Researcher: What surface does this 68-residue minibinder cover on its target, a glutathione S-transferase from Actinomycetes?

Target sequence: MTELLHLTEPGLWEAALAAGVYEGSTRGRTLAEEGFIHCSLPEQLEAVAALVYGDHPGPLVVLVIDTELVDVPIRYEAPAPGAPEYPHLYGPLPTSAVVEVRPWAAA

Starting binder: NNPDPNSPEFQRVKRKSEILAKILHRQGKLDDFTFFITEQMIEKAIREADLQYLQELLDYLEDVAARN

Folding the sequences together gives this model.
């Protein structure tokens, strides 16, 4: 099992459960707006949390995604030339591909 | 390649990169994550006086600006 992680707000995850698919991307942006869902490798999560959610006052959750259950293209892409590559999901994430939802504990 | 960071060419590319990244972010053409990473890469290129890399970042930003 290869895991990808996605940091999001609990309310977005709750809406996804009701719909059967998750369609968020980065903080405040959707799959439709970005064209992909922005994910992280495990070693990338703390940096993403700090950069994107560092001033976020509310709770966050980590979606643990089993790539074997993902039915949309996964591409590893850098946000800018010379930056590290991050996993991007090109389509809706089925909630069945999320095998764990974990509270995010800021360092 | 370490060109003079005070050269007119370096200063022009530096200024364009810094300004365009902020404009695109304000226009919603760069999300927060991409903007923060892009600014870090611009700062790195400036710190290293790497004109070729800074030009690559500017080209990327101009490509983003051309989307729509």
């Amino acid at each position: 099992m290869t895991e990808l992680l996605h940091l999001t707000e609990p309310g977005l995850w709750e809406a996804a459960l009701a719909a059967g698919v998750y369609e968020g991307s980065t903080r405040g942006r959707t799959l439709a707006e970005e064209g992909f869902i922005h994910c992280s490798l495990p070693e990338q999560l703390e940096a993403v949390a700090a950069l994107v959610y560092g001033d976020h006052p509310g709770p966050l959750v980590v979606l643990v995604i089993d790539t074997e259950l993902v039915d949309v293209p996964i591409r590893y892409e850098a946000p800018a030339p010379g930056a590290p590559e991050y996993p991007h999901l090109y389509g809706p994430l089925p909630t069945s591909a999320v095998v764990e939802v974990r509270p995010w504990a800021a360092a | 390649n370490n060109p003079d960071p005070n050269s007119p060419e370096f200063q022009r590319v530096k200024r364009k990169s810094e300004i365009l990244a902020k404009i695109l972010h304000r226009q919603g053409k760069l999300d927060d994550f991409t903007f923060f990473i892009t600014e870090q890469m611009i700062e790195k290129a400036i710190r290293e006086a790497d004109l070729q890399y800074l030009q690559e970042l500017l080209d990327y930003l101009e490509d983003v600006a051309a989307r729509n």

Modeller: It covers a largely hydrophobic patch formed by the target's His38, Val48, Leu51, Val52 and Tyr86, a loop from Pro79 to Ala83, and a polar edge at Thr26, Arg29 and Glu34. All structures and effects described here are computed, not measured. Each design is compared with the template, the best so far, initially the starting binder.

Researcher: What does F33V do, in the binder's second helix?

Modeller: Computed binding goes down sharply. Phe33 lies against the target's His38, Val48, Val52, Pro79 and Tyr86. Valine is probably too short to span them, and no reliable complex emerges.

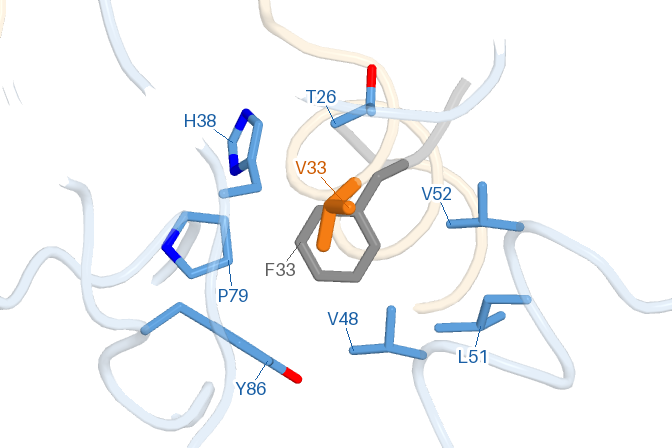
F33V, with the old side chain gray, the new one orange and target residues blue, including His38, Val48 and Tyr86. These views use one predicted model apiece and draw its polar contacts as dashes; the text counts only contacts that most of the models share.

Researcher: And G28S/I37V/Y60M?

Modeller: That is a much poorer predicted binder, with no dependable placement. In the template, loop residue Gly28 grazes target Arg29, Ile37 meets target Leu51 and Pro79, and Tyr60 hydrogen-bonds to that proline's backbone. This design cannot separate the three effects.

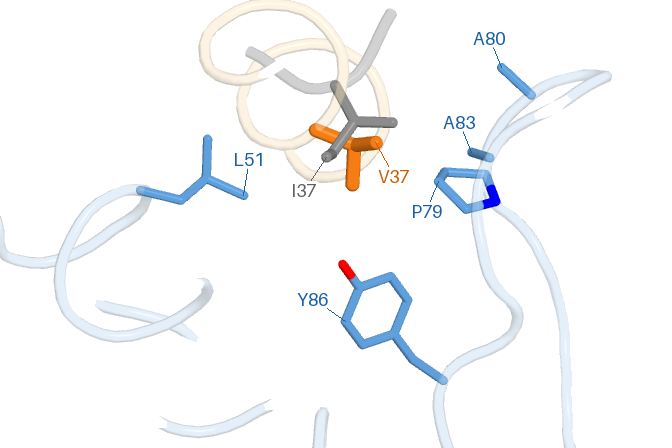
I37V near target Leu51 and Pro79.

Researcher: How about F33K/F36W/Y53L?

Modeller: It is predicted to be severely damaging, and its docking is uncertain. Phe36 normally touches target Leu51, and Tyr53 target Pro81 and Gly82. Lysine's charge at position 33 plausibly suits the hydrophobic patch badly, though the other changes may contribute.

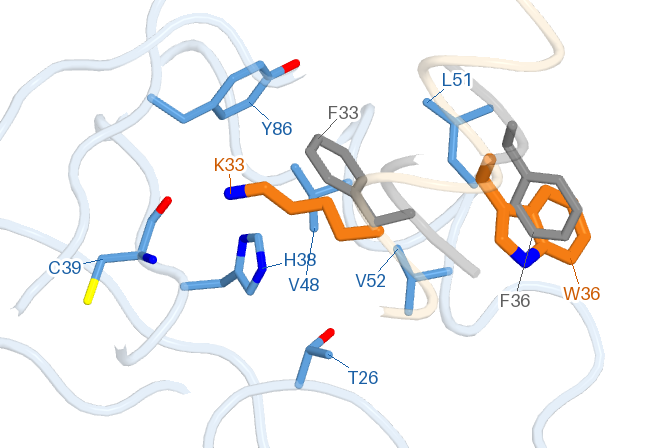
F33K/F36W near target His38, Leu51 and Val52.

Researcher: What about F33Y/F36M/I37V?

Modeller: The combination is computed to be unfavorable. It alters three second-helix side chains covering the hydrophobic patch, perhaps loosening their joint fit, but there is no trustworthy arrangement to inspect.

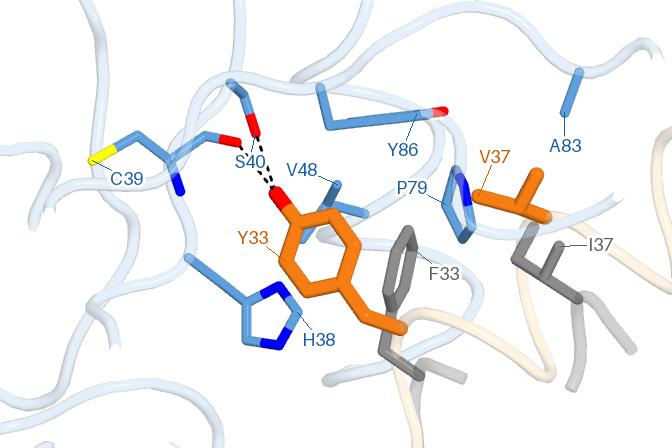
F33Y/I37V near target His38, Val48 and Pro79.

Researcher: What does Y60M do alone, in the third helix?

Modeller: It is predicted to be tolerated, with no gain, so the template stays. Methionine loses the hydrogen bond to target Pro79 but still rests on target Ala80 and Pro81. The bond seems dispensable, which points toward G28S, I37V or their combination with Y60M for the earlier loss.

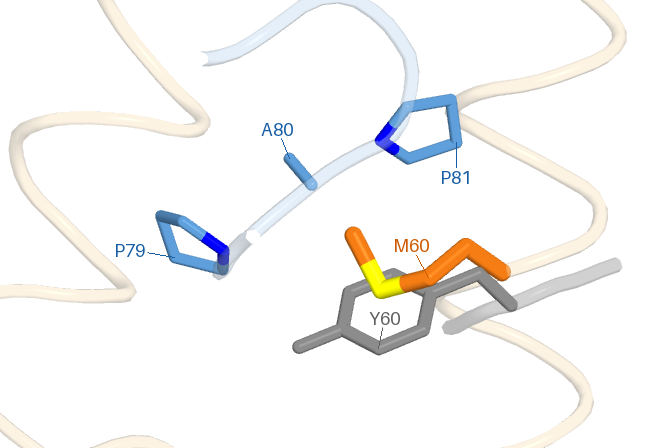
Y60M beside target Pro79, Ala80 and Pro81.

Researcher: And Y53H, in the same helix?

Modeller: Computed binding goes up greatly, and this becomes the template. Histidine keeps the hydrogen bond to target Pro81's backbone but gives up tyrosine's packing against Pro81 and Gly82, while binder Met41 gains contact with Gly82. A smaller side chain may let the target loop settle better.

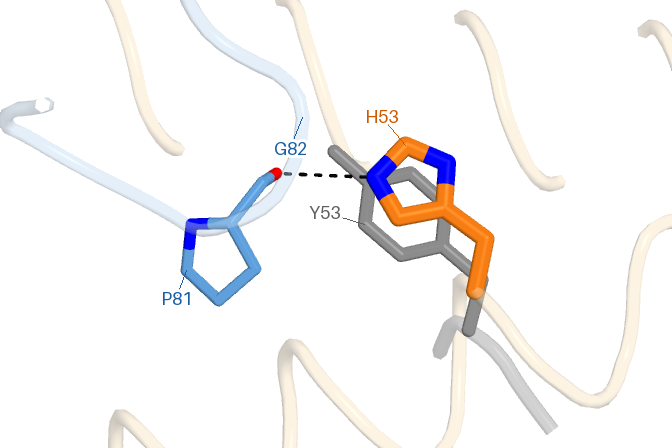
Y53H beside target Pro81 and Gly82.

Researcher: What happens with I37P?

Modeller: It is computed to be highly unfavorable, leaving no credible complex. Proline removes the isoleucine that touches target Leu51 and Pro79 and, lacking a backbone amide hydrogen, probably distorts the second helix.

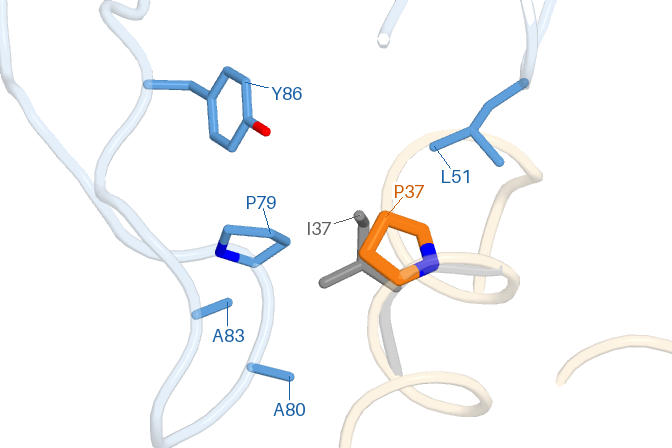
I37P laid onto the earlier design's pose, near target Leu51 and Pro79.

Researcher: And F33Y by itself?

Modeller: It is a poorer predicted binder. The ring keeps most partners but trades target Leu51, which Phe33 reaches in this template, for Thr26. Binder Phe36 gains target Val52, and binder Ile37 gains target Tyr86, without making up the loss. The added hydroxyl may be costly to bury.

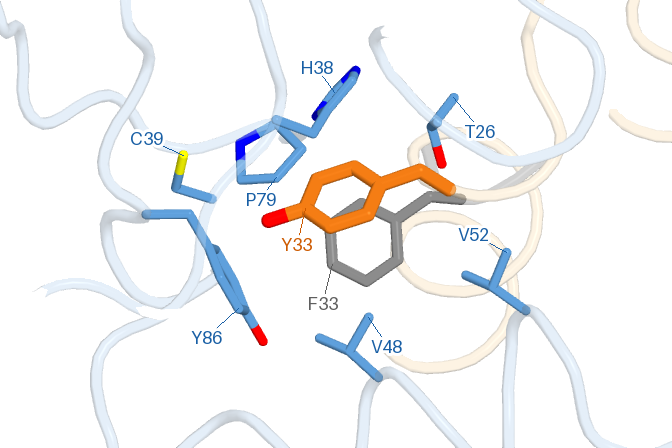
F33Y among target Thr26, His38, Val52 and Tyr86.

Researcher: What about M41I, in the second helix?

Modeller: Computed binding goes down steeply. Methionine reaches target Gly82 and Ala83, whereas isoleucine reaches only Ala83. A long, flexible chain seems to follow this loop better than a shorter, branched one.

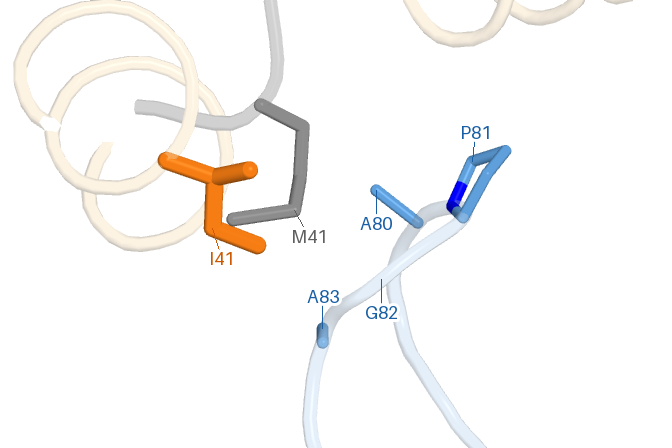
M41I beside target Gly82 and Ala83.

Researcher: How does F33S fare?

Modeller: It is predicted to be very damaging, with no well-defined binding position. Small, polar serine presumably leaves bare the hydrophobic patch that phenylalanine covers.

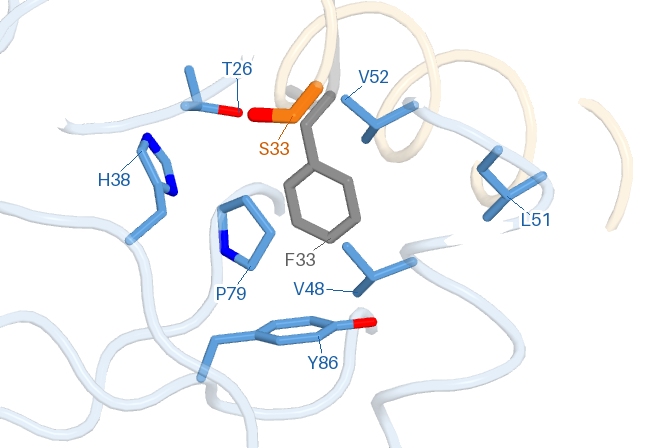
F33S facing target Val48, Leu51, Val52 and Tyr86.

Researcher: And D31S, in the loop before the second helix?

Modeller: That is a better predicted binder and becomes the template, retaining Y53H. Aspartate contacts target Arg29 and Glu34, putting its negative charge near the glutamate's. Serine only brushes this edge, so relief of repulsion probably outweighs the lost contact.

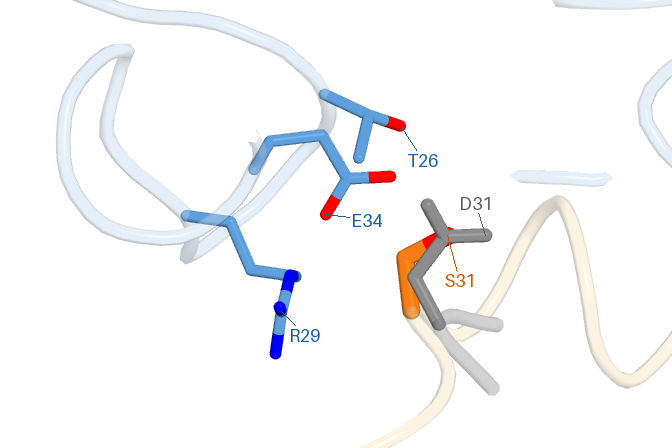
D31S near target Thr26, Arg29 and Glu34.

Researcher: What does L30V do in that loop?

Modeller: Computed binding is about level, and the change is not kept. Either side chain merely skims target Arg29. Binder Thr34 loses contact with target Pro79 at no evident cost.

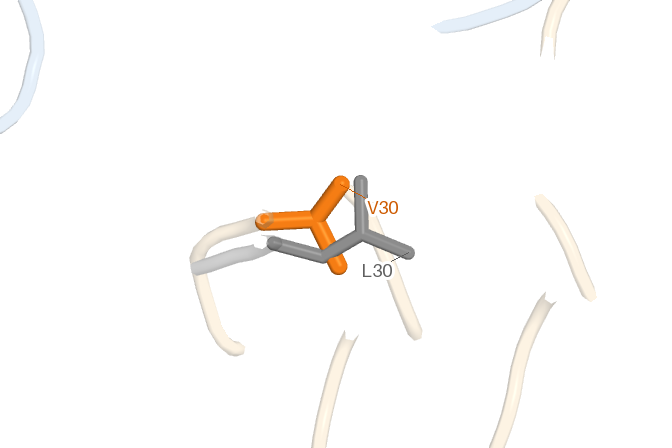
L30V, with no target residue close enough to draw.

Researcher: And K16D, in the first helix?

Modeller: It is computed to be neutral, leaving the template as it is. Neither residue has a lasting target contact, which may be why reversing the charge matters little.

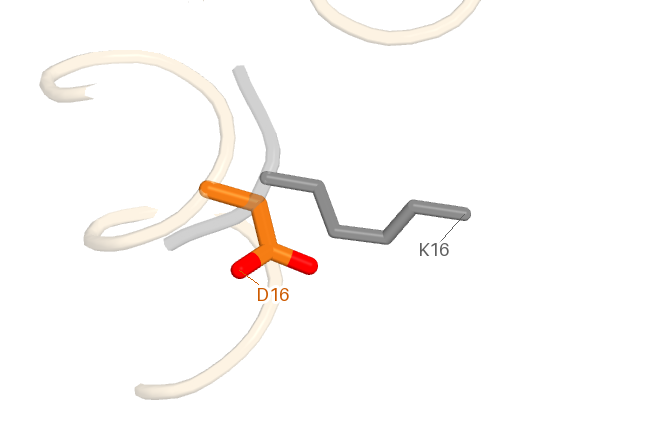
K16D, with no target residue within drawing range.

Researcher: How about F33L/I37V/Y60L?

Modeller: This is a far poorer predicted binder, without a convincing docked structure. All three side chains shrink, two over the hydrophobic patch and one at the target loop. Hydrophobicity alone seems insufficient, though no single change can be blamed.

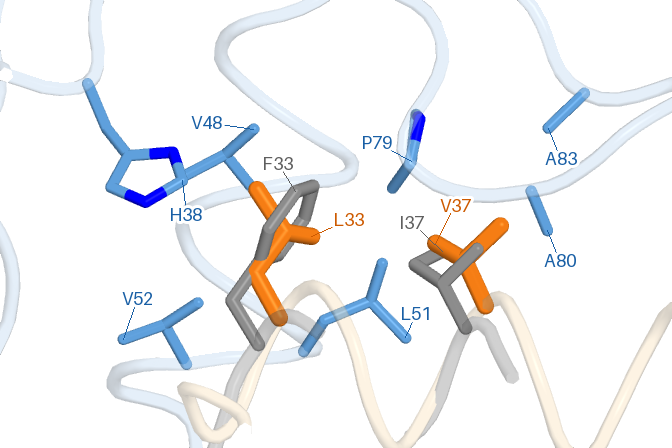
F33L/I37V near target Val48, Leu51 and Pro79.

Researcher: What of G28D/S31E/L57F?

Modeller: Computed binding goes down a long way, and the placement becomes unclear. In the template, Gly28's backbone hydrogen-bonds to target Arg29, and Leu57 leans on target Pro81. Renewed repulsion from target Glu34, lost glycine flexibility or crowding at Pro81 could each contribute.

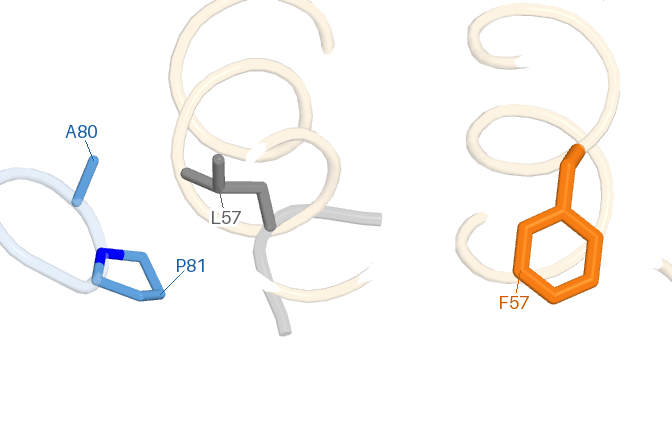
L57F laid onto the earlier design's pose, beside target Ala80 and Pro81.

Researcher: And F33Y/F36L/L57F?

Modeller: It is computed to be strongly unfavorable, with no reliable new contacts to read. F33Y alone costs less on an earlier template, so altering the binder's contacts with target Leu51 and Pro81 may add to the harm.

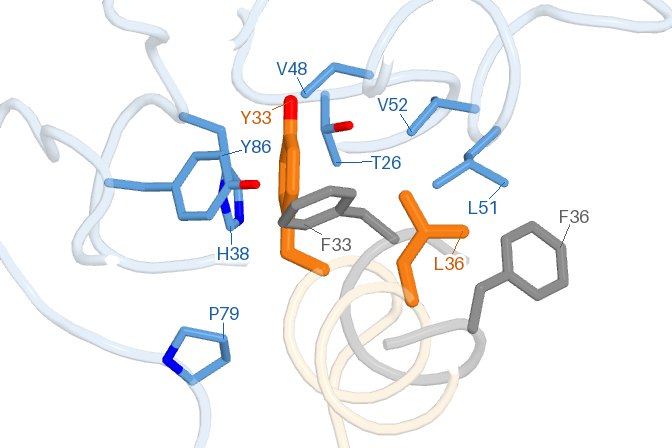
F33Y/F36L near target His38, Leu51 and Val52.

Researcher: What does H53L do?

Modeller: It is predicted to be tolerated, and the template stays. Leucine replaces the hydrogen bond to target Pro81 with nonpolar packing against it. Histidine's advantage over tyrosine therefore seems more about size than polarity.

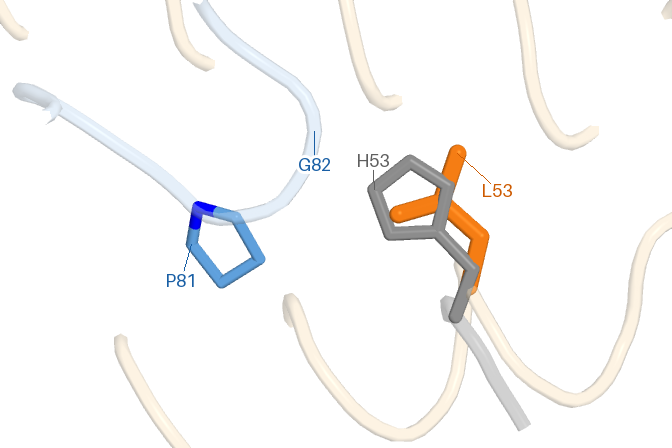
H53L beside target Pro81 and Gly82.

Researcher: And P3A/H53L/Y60F?

Modeller: Together they are predicted to be advantageous, and all are kept. Leu53 rests on target Pro81, while Phe60 retains target Ala80 and Pro81. Both positions give up their hydrogen bonds, and binder Thr34 loses target Pro79. Position 3, in a binder loop, has no persistent target contact before or after. Nonpolar packing may suit the target loop, but H53L alone is neutral, and the contacts do not reveal which change brings the gain.

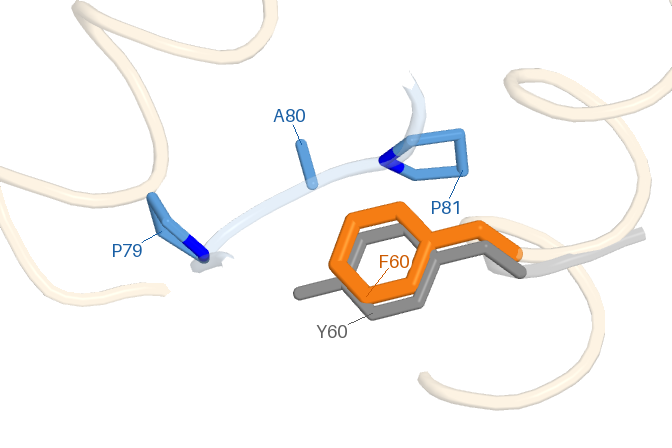
Y60F beside target Pro79, Ala80 and Pro81.

Researcher: Which design is best overall?

Modeller: The one carrying P3A/D31S/Y53L/Y60F, a far better predicted binder than the start, with a confidently modelled interface.

Its sequence: NNADPNSPEFQRVKRKSEILAKILHRQGKLSDFTFFITEQMIEKAIREADLQLLQELLDFLEDVAARN

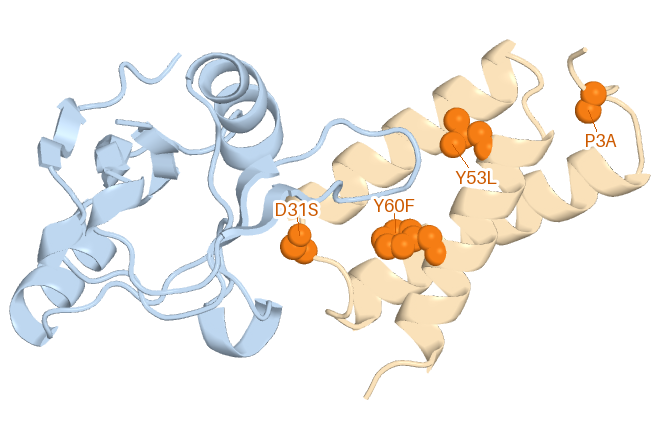
The whole final complex, with the target pale blue, the binder pale orange and side chains that differ from the start as orange spheres.

Researcher: So what does this target want from a binder?

Modeller: The predictions favor phenylalanine at binder position 33 on the hydrophobic patch, supported by Phe36 and Ile37, and a flexible Met41 reaching target Gly82 and Ala83. Around target Pro81, they favor histidine or leucine over tyrosine at binder position 53, alongside Leu57 and a sizeable hydrophobic residue at 60, with neither hydrogen bond required. Binder Glu56 also touches that proline in the best design. At the polar edge, the best design keeps Gly28's backbone bond to target Arg29 and has a small, uncharged residue at 31.

They disfavor shrinking binder position 33 or making it more polar, proline at 37, branched isoleucine at 41, and negative charge beside target Glu34.